# Designing a minibinder for a Brevibacillus DUF2935 protein

Target, a DUF2935 domain-containing protein from Brevibacillus: MEKYWDVMRGMIGLSTTCGEAIELLHERLHQNQIHEMAYLMADIADACNQLEKSTGMISPFLLKDNRLEELTKFRTEILEKLVGAFEQLDQVLAIQVLSSQMIPLQKEWQEEMTRTVVPHVLS

Starting binder: VNFLTKEEKIALFDKYGGEAAERGKKIVTRLDDVAEKFEPSKDPKVIEYRARLQEQTLALDDIVNN

The two are predicted to dock like this:
Amino acid sequence: MEKYWDVMRGMIGLSTTCGEAIELLHERLHQNQIHEMAYLMADIADACNQLEKSTGMISPFLLKDNRLEELTKFRTEILEKLVGAFEQLDQVLAIQVLSSQMIPLQKEWQEEMTRTVVPHVLS
Amino acid sequence: VNFLTKEEKIALFDKYGGEAAERGKKIVTRLDDVAEKFEPSKDPKVIEYRARLQEQTLALDDIVNN
């Protein structure tokens, strides 16, 4: 029981840091720095993979009609597009995917996480 | 600052098996192949977020697995 609280708290913290790192990445790509950002992108991807794993662990304890699993799947699909853009060093595509897909989705994920788990963590 | 190696990241994914772990290992390999062609960023803000991401990722992984 205590473990699930700690997992949920860790997920909220990591997601917050991940969202900030995504914004930093977006800013630096506008400065033509894609070739310096690959390791930051890798750490963002690792964080997203960990959040996917953690979501699966807590899923049985969430509200029945929550969207976390759906949003996590979309994030993984968008992540694959970003990785492809980095492999091609396609800065325009990377910016487009970040601004139109990843950033909005990350906000939706954080909002849904807050809606479905915050009563368990903060109460 | 000591960042995780490619092998250390892969070890984190091997703990699970299954589709998500295989996808994670593929992503690590693809991004590390890109990154190896260039110098890591020396921007202090980038270094800060890389360190925070790795620390929090490892901490969450430890909670999940213990």

All structures and outcomes here are computed predictions, and real binding may differ.

## The second helix and its neighbours

With the starting binder as the reference, what does I27F do in the second helix? It ranks about the same, so the reference stays. I27 rests against target L79, while the larger ring also reaches T76, E80 and V83. Touching more of the target does not necessarily improve a design.

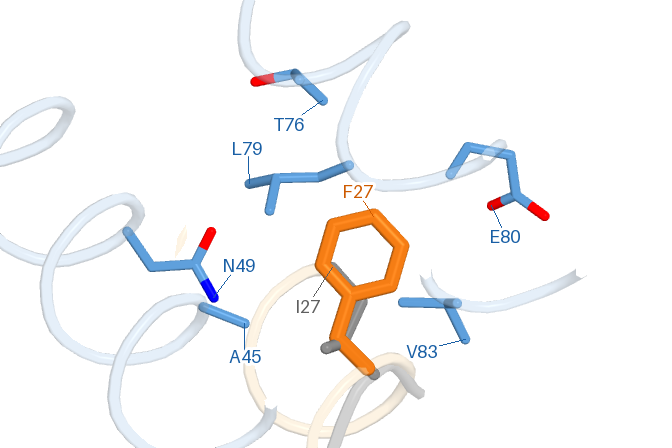
Binder edit I27F, with the old side chain gray, the new one orange, and target residues including T76, L79, E80 and V83 blue. In every panel, a dashed line is a polar contact in that particular model; the text follows the consensus of the predictions, so the two can differ.

What if R23I in the second helix and D61F in the third replace charges with hydrophobic groups? The pair is expected to help and becomes the reference. Salt bridges to target E52 and K53 disappear, and the new side chains only graze the target. Binder Y16 and the G24 backbone gain hydrogen bonds to target Q50 and N49, respectively, so the benefit may be indirect.

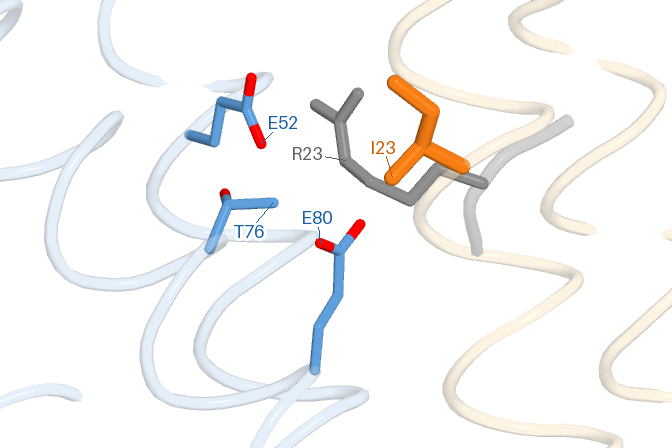
Binder edit R23I with target E52, T76 and E80.

How does E36F fare, late in the second helix? It ranks lower and is dropped. Both side chains merely brush target Y39, so the ring probably stays exposed, with little burial to repay the loss of a soluble, charged group.

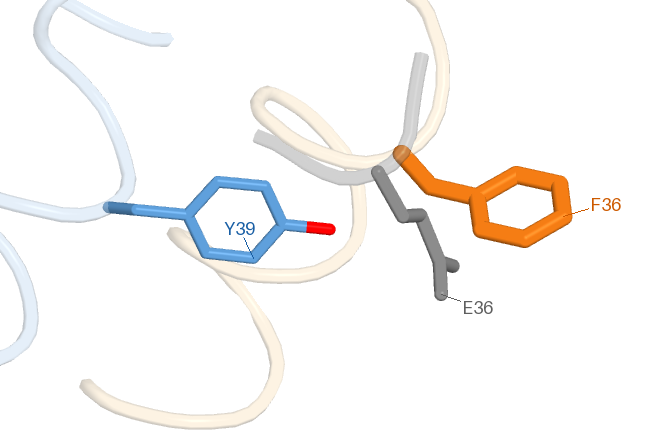
Binder edit E36F with target Y39.

What about nearby A35Y, with N66E at the binder's tail? This variant is a poorer predicted binder and is set aside. A35 fits against target A38 and Y39, whereas tyrosine keeps only A38. Binder E66 gains a backbone hydrogen bond to target K3. Position 35 may have little room, though either edit could be responsible.

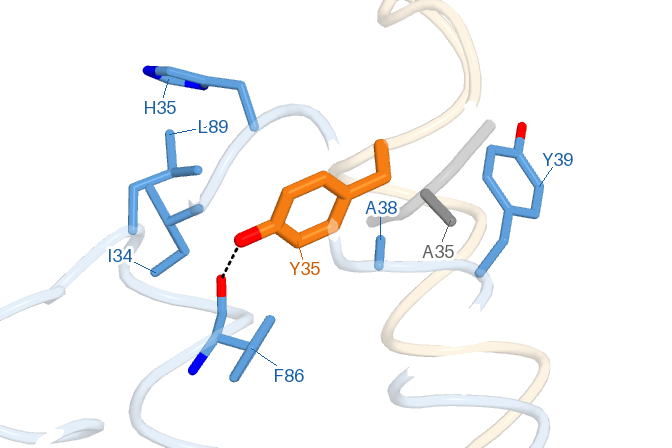
Binder edit A35Y with target H35, A38, Y39 and F86.

## The first and third helices and adjoining sites

What follows from S41Y in the loop and Q56N in the third helix? The variant ranks far lower, and neither edit stays. Tyrosine adds a hydrogen bond to target N32 and contact with E36 and M37. The shorter asparagine still hydrogen-bonds to target T17 but no longer packs against it. Lost reach or a disturbed loop might contribute, but the contacts do not explain so large a fall.

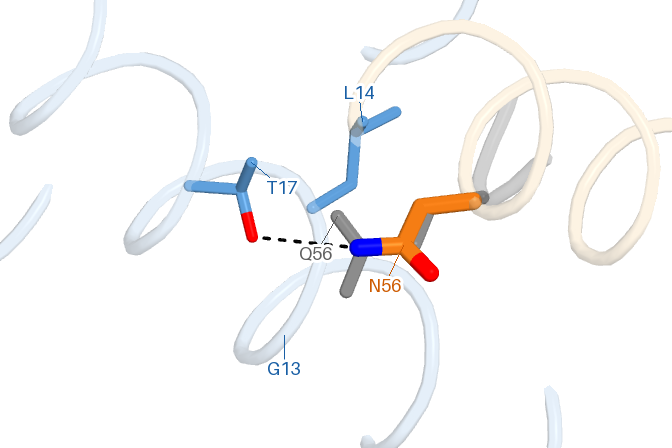
Binder edit Q56N with target G13, L14 and T17.

How do K9M in the first helix and L53V in the third compare with the reference? They are expected to hurt and are discarded. Methionine touches target D46 but cannot keep lysine's salt bridge to target D43. Binder L53 nestles among target T17, C18, A21, D43 and I44, while valine reaches only D43, probably leaving that pocket underfilled.

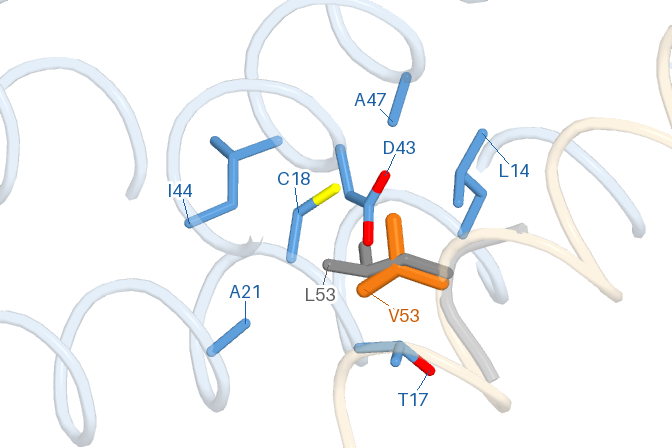
Binder edit L53V with target T17, C18, A21, D43 and I44.

What happens when Y16A removes a ring from the first helix? The result is a better predicted binder and the new reference. Alanine gives up the hydrogen bond and packing with target Q50 but still meets K53. Elsewhere, the backbone hydrogen bond to target N49 passes from binder G24 to A20, and binder R30 regains a salt bridge to target E80. A smaller residue may let the helices settle more favorably.

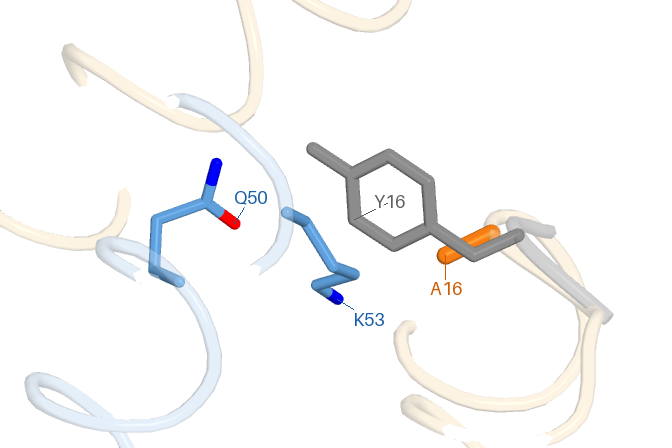
Binder edit Y16A with target Q50 and K53.

Does K9R, in the same helix, make a difference? The ranking hardly moves, and lysine stays. Arginine bridges to target D46 as well as D43, but an extra salt bridge may be worth little where water competes for the charges.

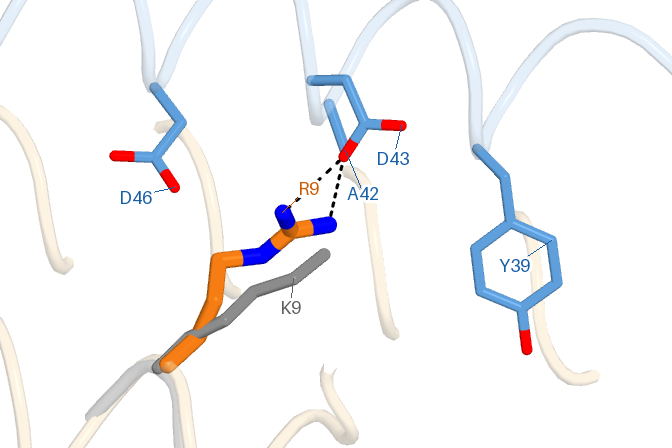
Binder edit K9R with target D43 and D46.

Where does A21T in the second helix, paired with F61L in the third, place the design? It falls far below the reference, which stands. A21 lightly touches target N49, while threonine finds no stable partner, and neighbouring binder A20 loses its backbone hydrogen bond to N49. Leucine meets target Q50 as phenylalanine does. The branched threonine may unsettle its helix, but a role for the lost ring cannot be excluded.

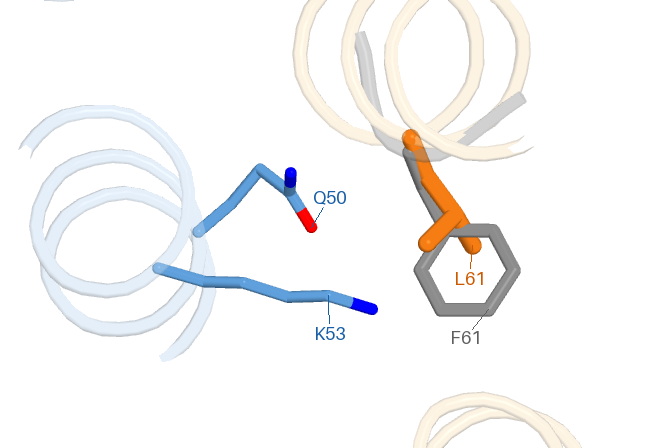
Binder edit F61L with target Q50 and K53.

What does T57V change by swapping a hydroxyl for a methyl in the third helix? It is expected to be neutral and is not kept. Valine retains target D46 and Q50 and adds L14 and A47. Binder F61 loses its contact with Q50, which may offset the gain.

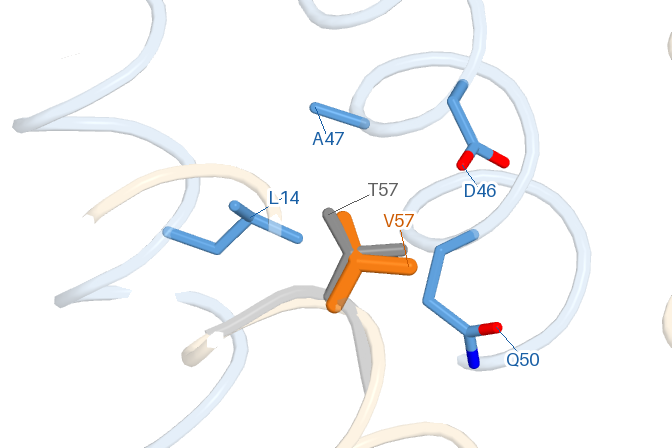
Binder edit T57V with target L14, D46, A47 and Q50.

## Across the second and third helices

How about R30K in the second helix with V46L in the third? The variant ranks roughly level, leaving the reference unchanged. Lysine lies against target V83 and E87 without arginine's salt bridges to E80 and E87, suggesting that these are dispensable here. Leucine keeps target M37 and trades L40 for L24, an exchange of similar hydrophobic partners.

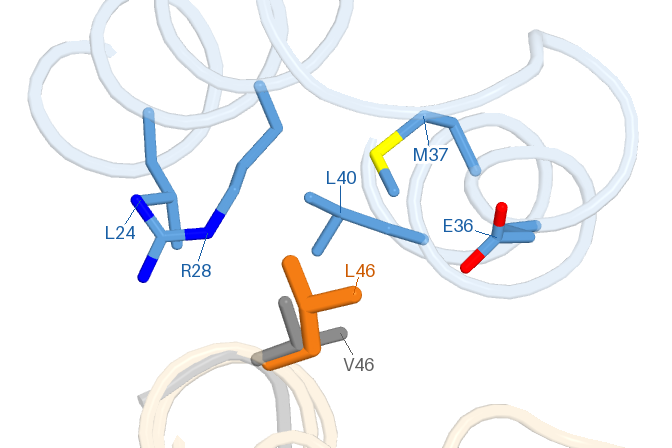
Binder edit V46L with target L24, M37 and L40.

What if R30A and R50A shorten an arginine on each of these helices? Together they are expected to hurt badly, so both arginines remain. Position 30 loses its salt bridges and most of its contact with target V83 and E87. Position 50 gives up its bridge to target D43 and its packing with Y39 and L40. Since lysine is tolerated at 30, the likely cost is lost packing there, the loss of R50, or both.

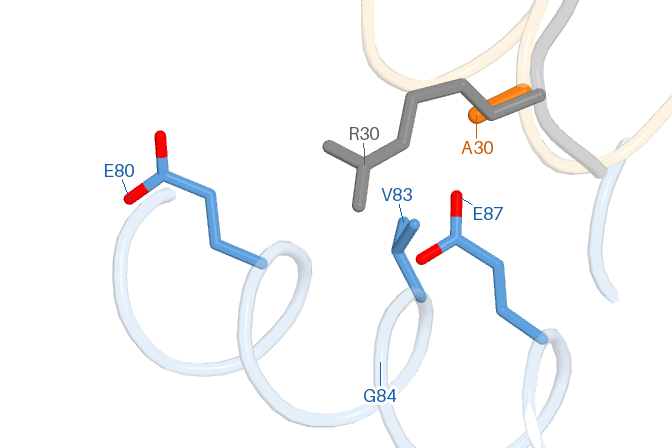
Binder edit R30A with target E80, V83 and E87.

How do the adjacent second-helix edits V34K and A35L fare? They give a much poorer predicted binder and are dropped. Lysine keeps target E87 but loses valine's contacts with A38 and F86. Leucine adds target A42 and a backbone hydrogen bond to Y39, yet binder L31 comes away from target V83 and F86. Added charge and bulk plausibly disrupt a close hydrophobic fit.

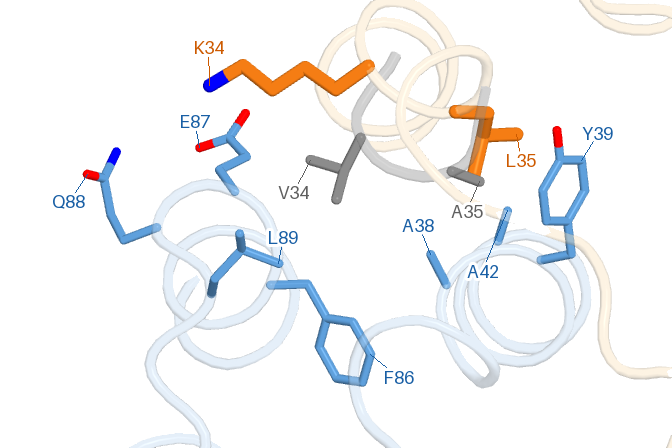
Binder edits V34K and A35L with target A38, Y39, A42, F86 and E87.

What comes of I27V in the second helix with N66S at the tail? The pair ranks lower and is not adopted. I27 sits against target E80 and V83 in this reference, and the shorter valine only skims them. That looser fit may outweigh the backbone hydrogen bond that S66 gains to target K3.

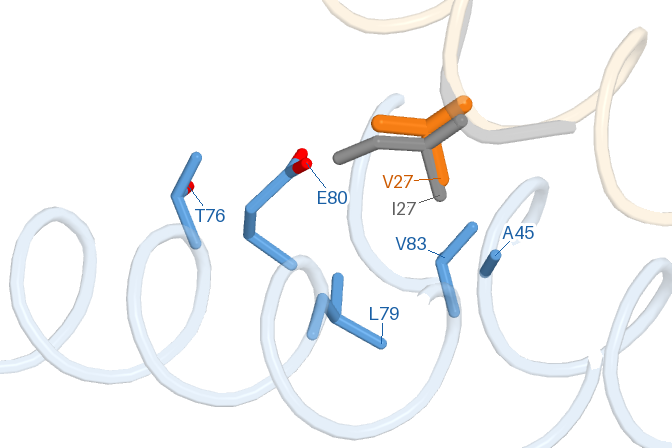
Binder edit I27V with target A45, E80 and V83.

And S41K in the loop with T57H in the third helix? This variant ranks far lower, so the reference holds. Lysine settles against target E36, and histidine keeps threonine's partners, target D46 and Q50. Further along, binder L60 and V64 both lose target S54, hinting that histidine's bulk displaces the helix end, although the loop edit may also matter.

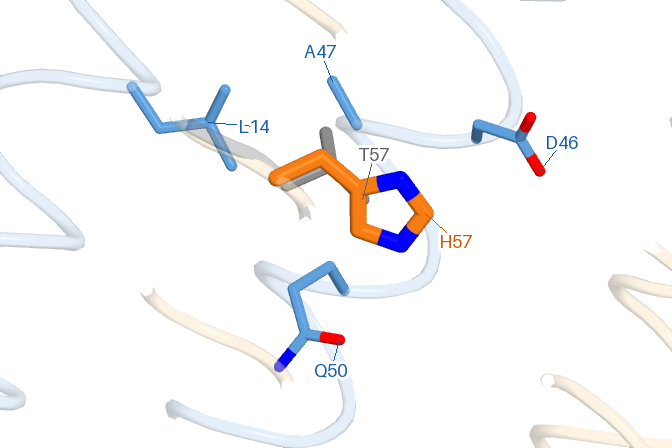
Binder edit T57H with target L14, D46, A47 and Q50.

What does a hydroxyl do early in the second helix, through A20S? Predicted binding is essentially unchanged, and alanine stays. Serine keeps the backbone hydrogen bond to target N49, adds a side-chain bond to it, and replaces packing on target E52 with a hydrogen bond. These bonds may only repay the cost of shedding water.

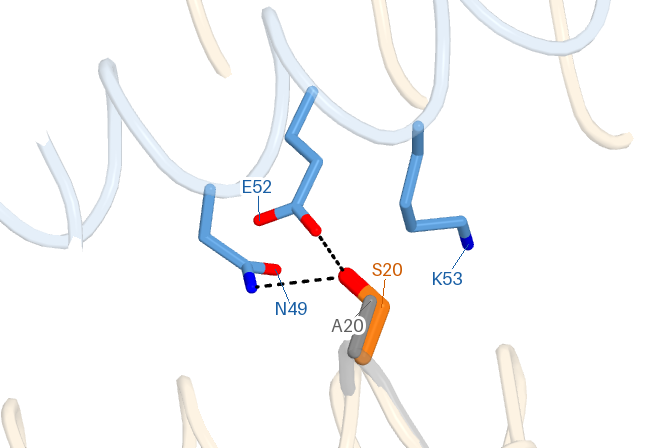
Binder edit A20S with target N49, E52 and K53.

## The whole interface

The best design carries Y16A, R23I and D61F, ranks far higher than the start, and has a confidently predicted interface: VNFLTKEEKIALFDKAGGEAAEIGKKIVTRLDDVAEKFEPSKDPKVIEYRARLQEQTLALFDIVNN

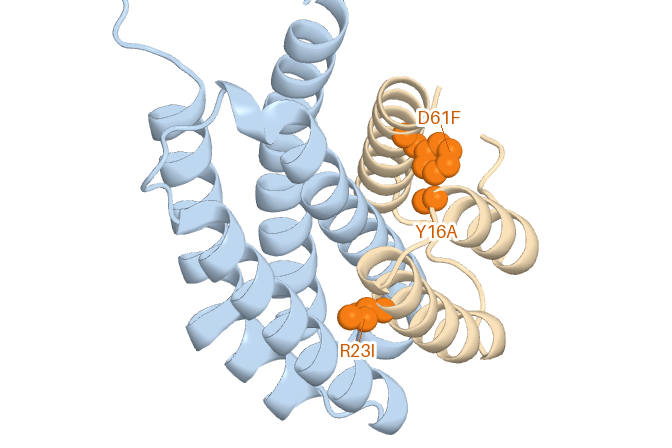
The final complex, with the target pale blue, the binder pale orange, and the side chains changed by Y16A, R23I and D61F as orange spheres.

The predictions favor hydrophobic side chains sized to their sites. Binder I27, L31, V34 and a small A35 cover the surface around target A38, V83 and F86, while binder L53 fills the pocket by target C18 and I44. Long side chains appear useful at binder 30, 50 and 56: arginine or lysine by target E87, arginine by target D43, and glutamine by target T17. Binder Y49 and L60 also pack extensively, though neither is varied.

Alanine is favored over tyrosine at binder 16, as is the pairing of I23 with F61. The predictions discourage bulk at 35 and 57, charge at 34, a ring at 36, large residues at 41, threonine at 21, and shorter side chains at 27, 50, 53 and 56. Most of these cautions come from paired edits and remain inferences. Extra polar bonds at 9 or 20 bring no clear predicted gain.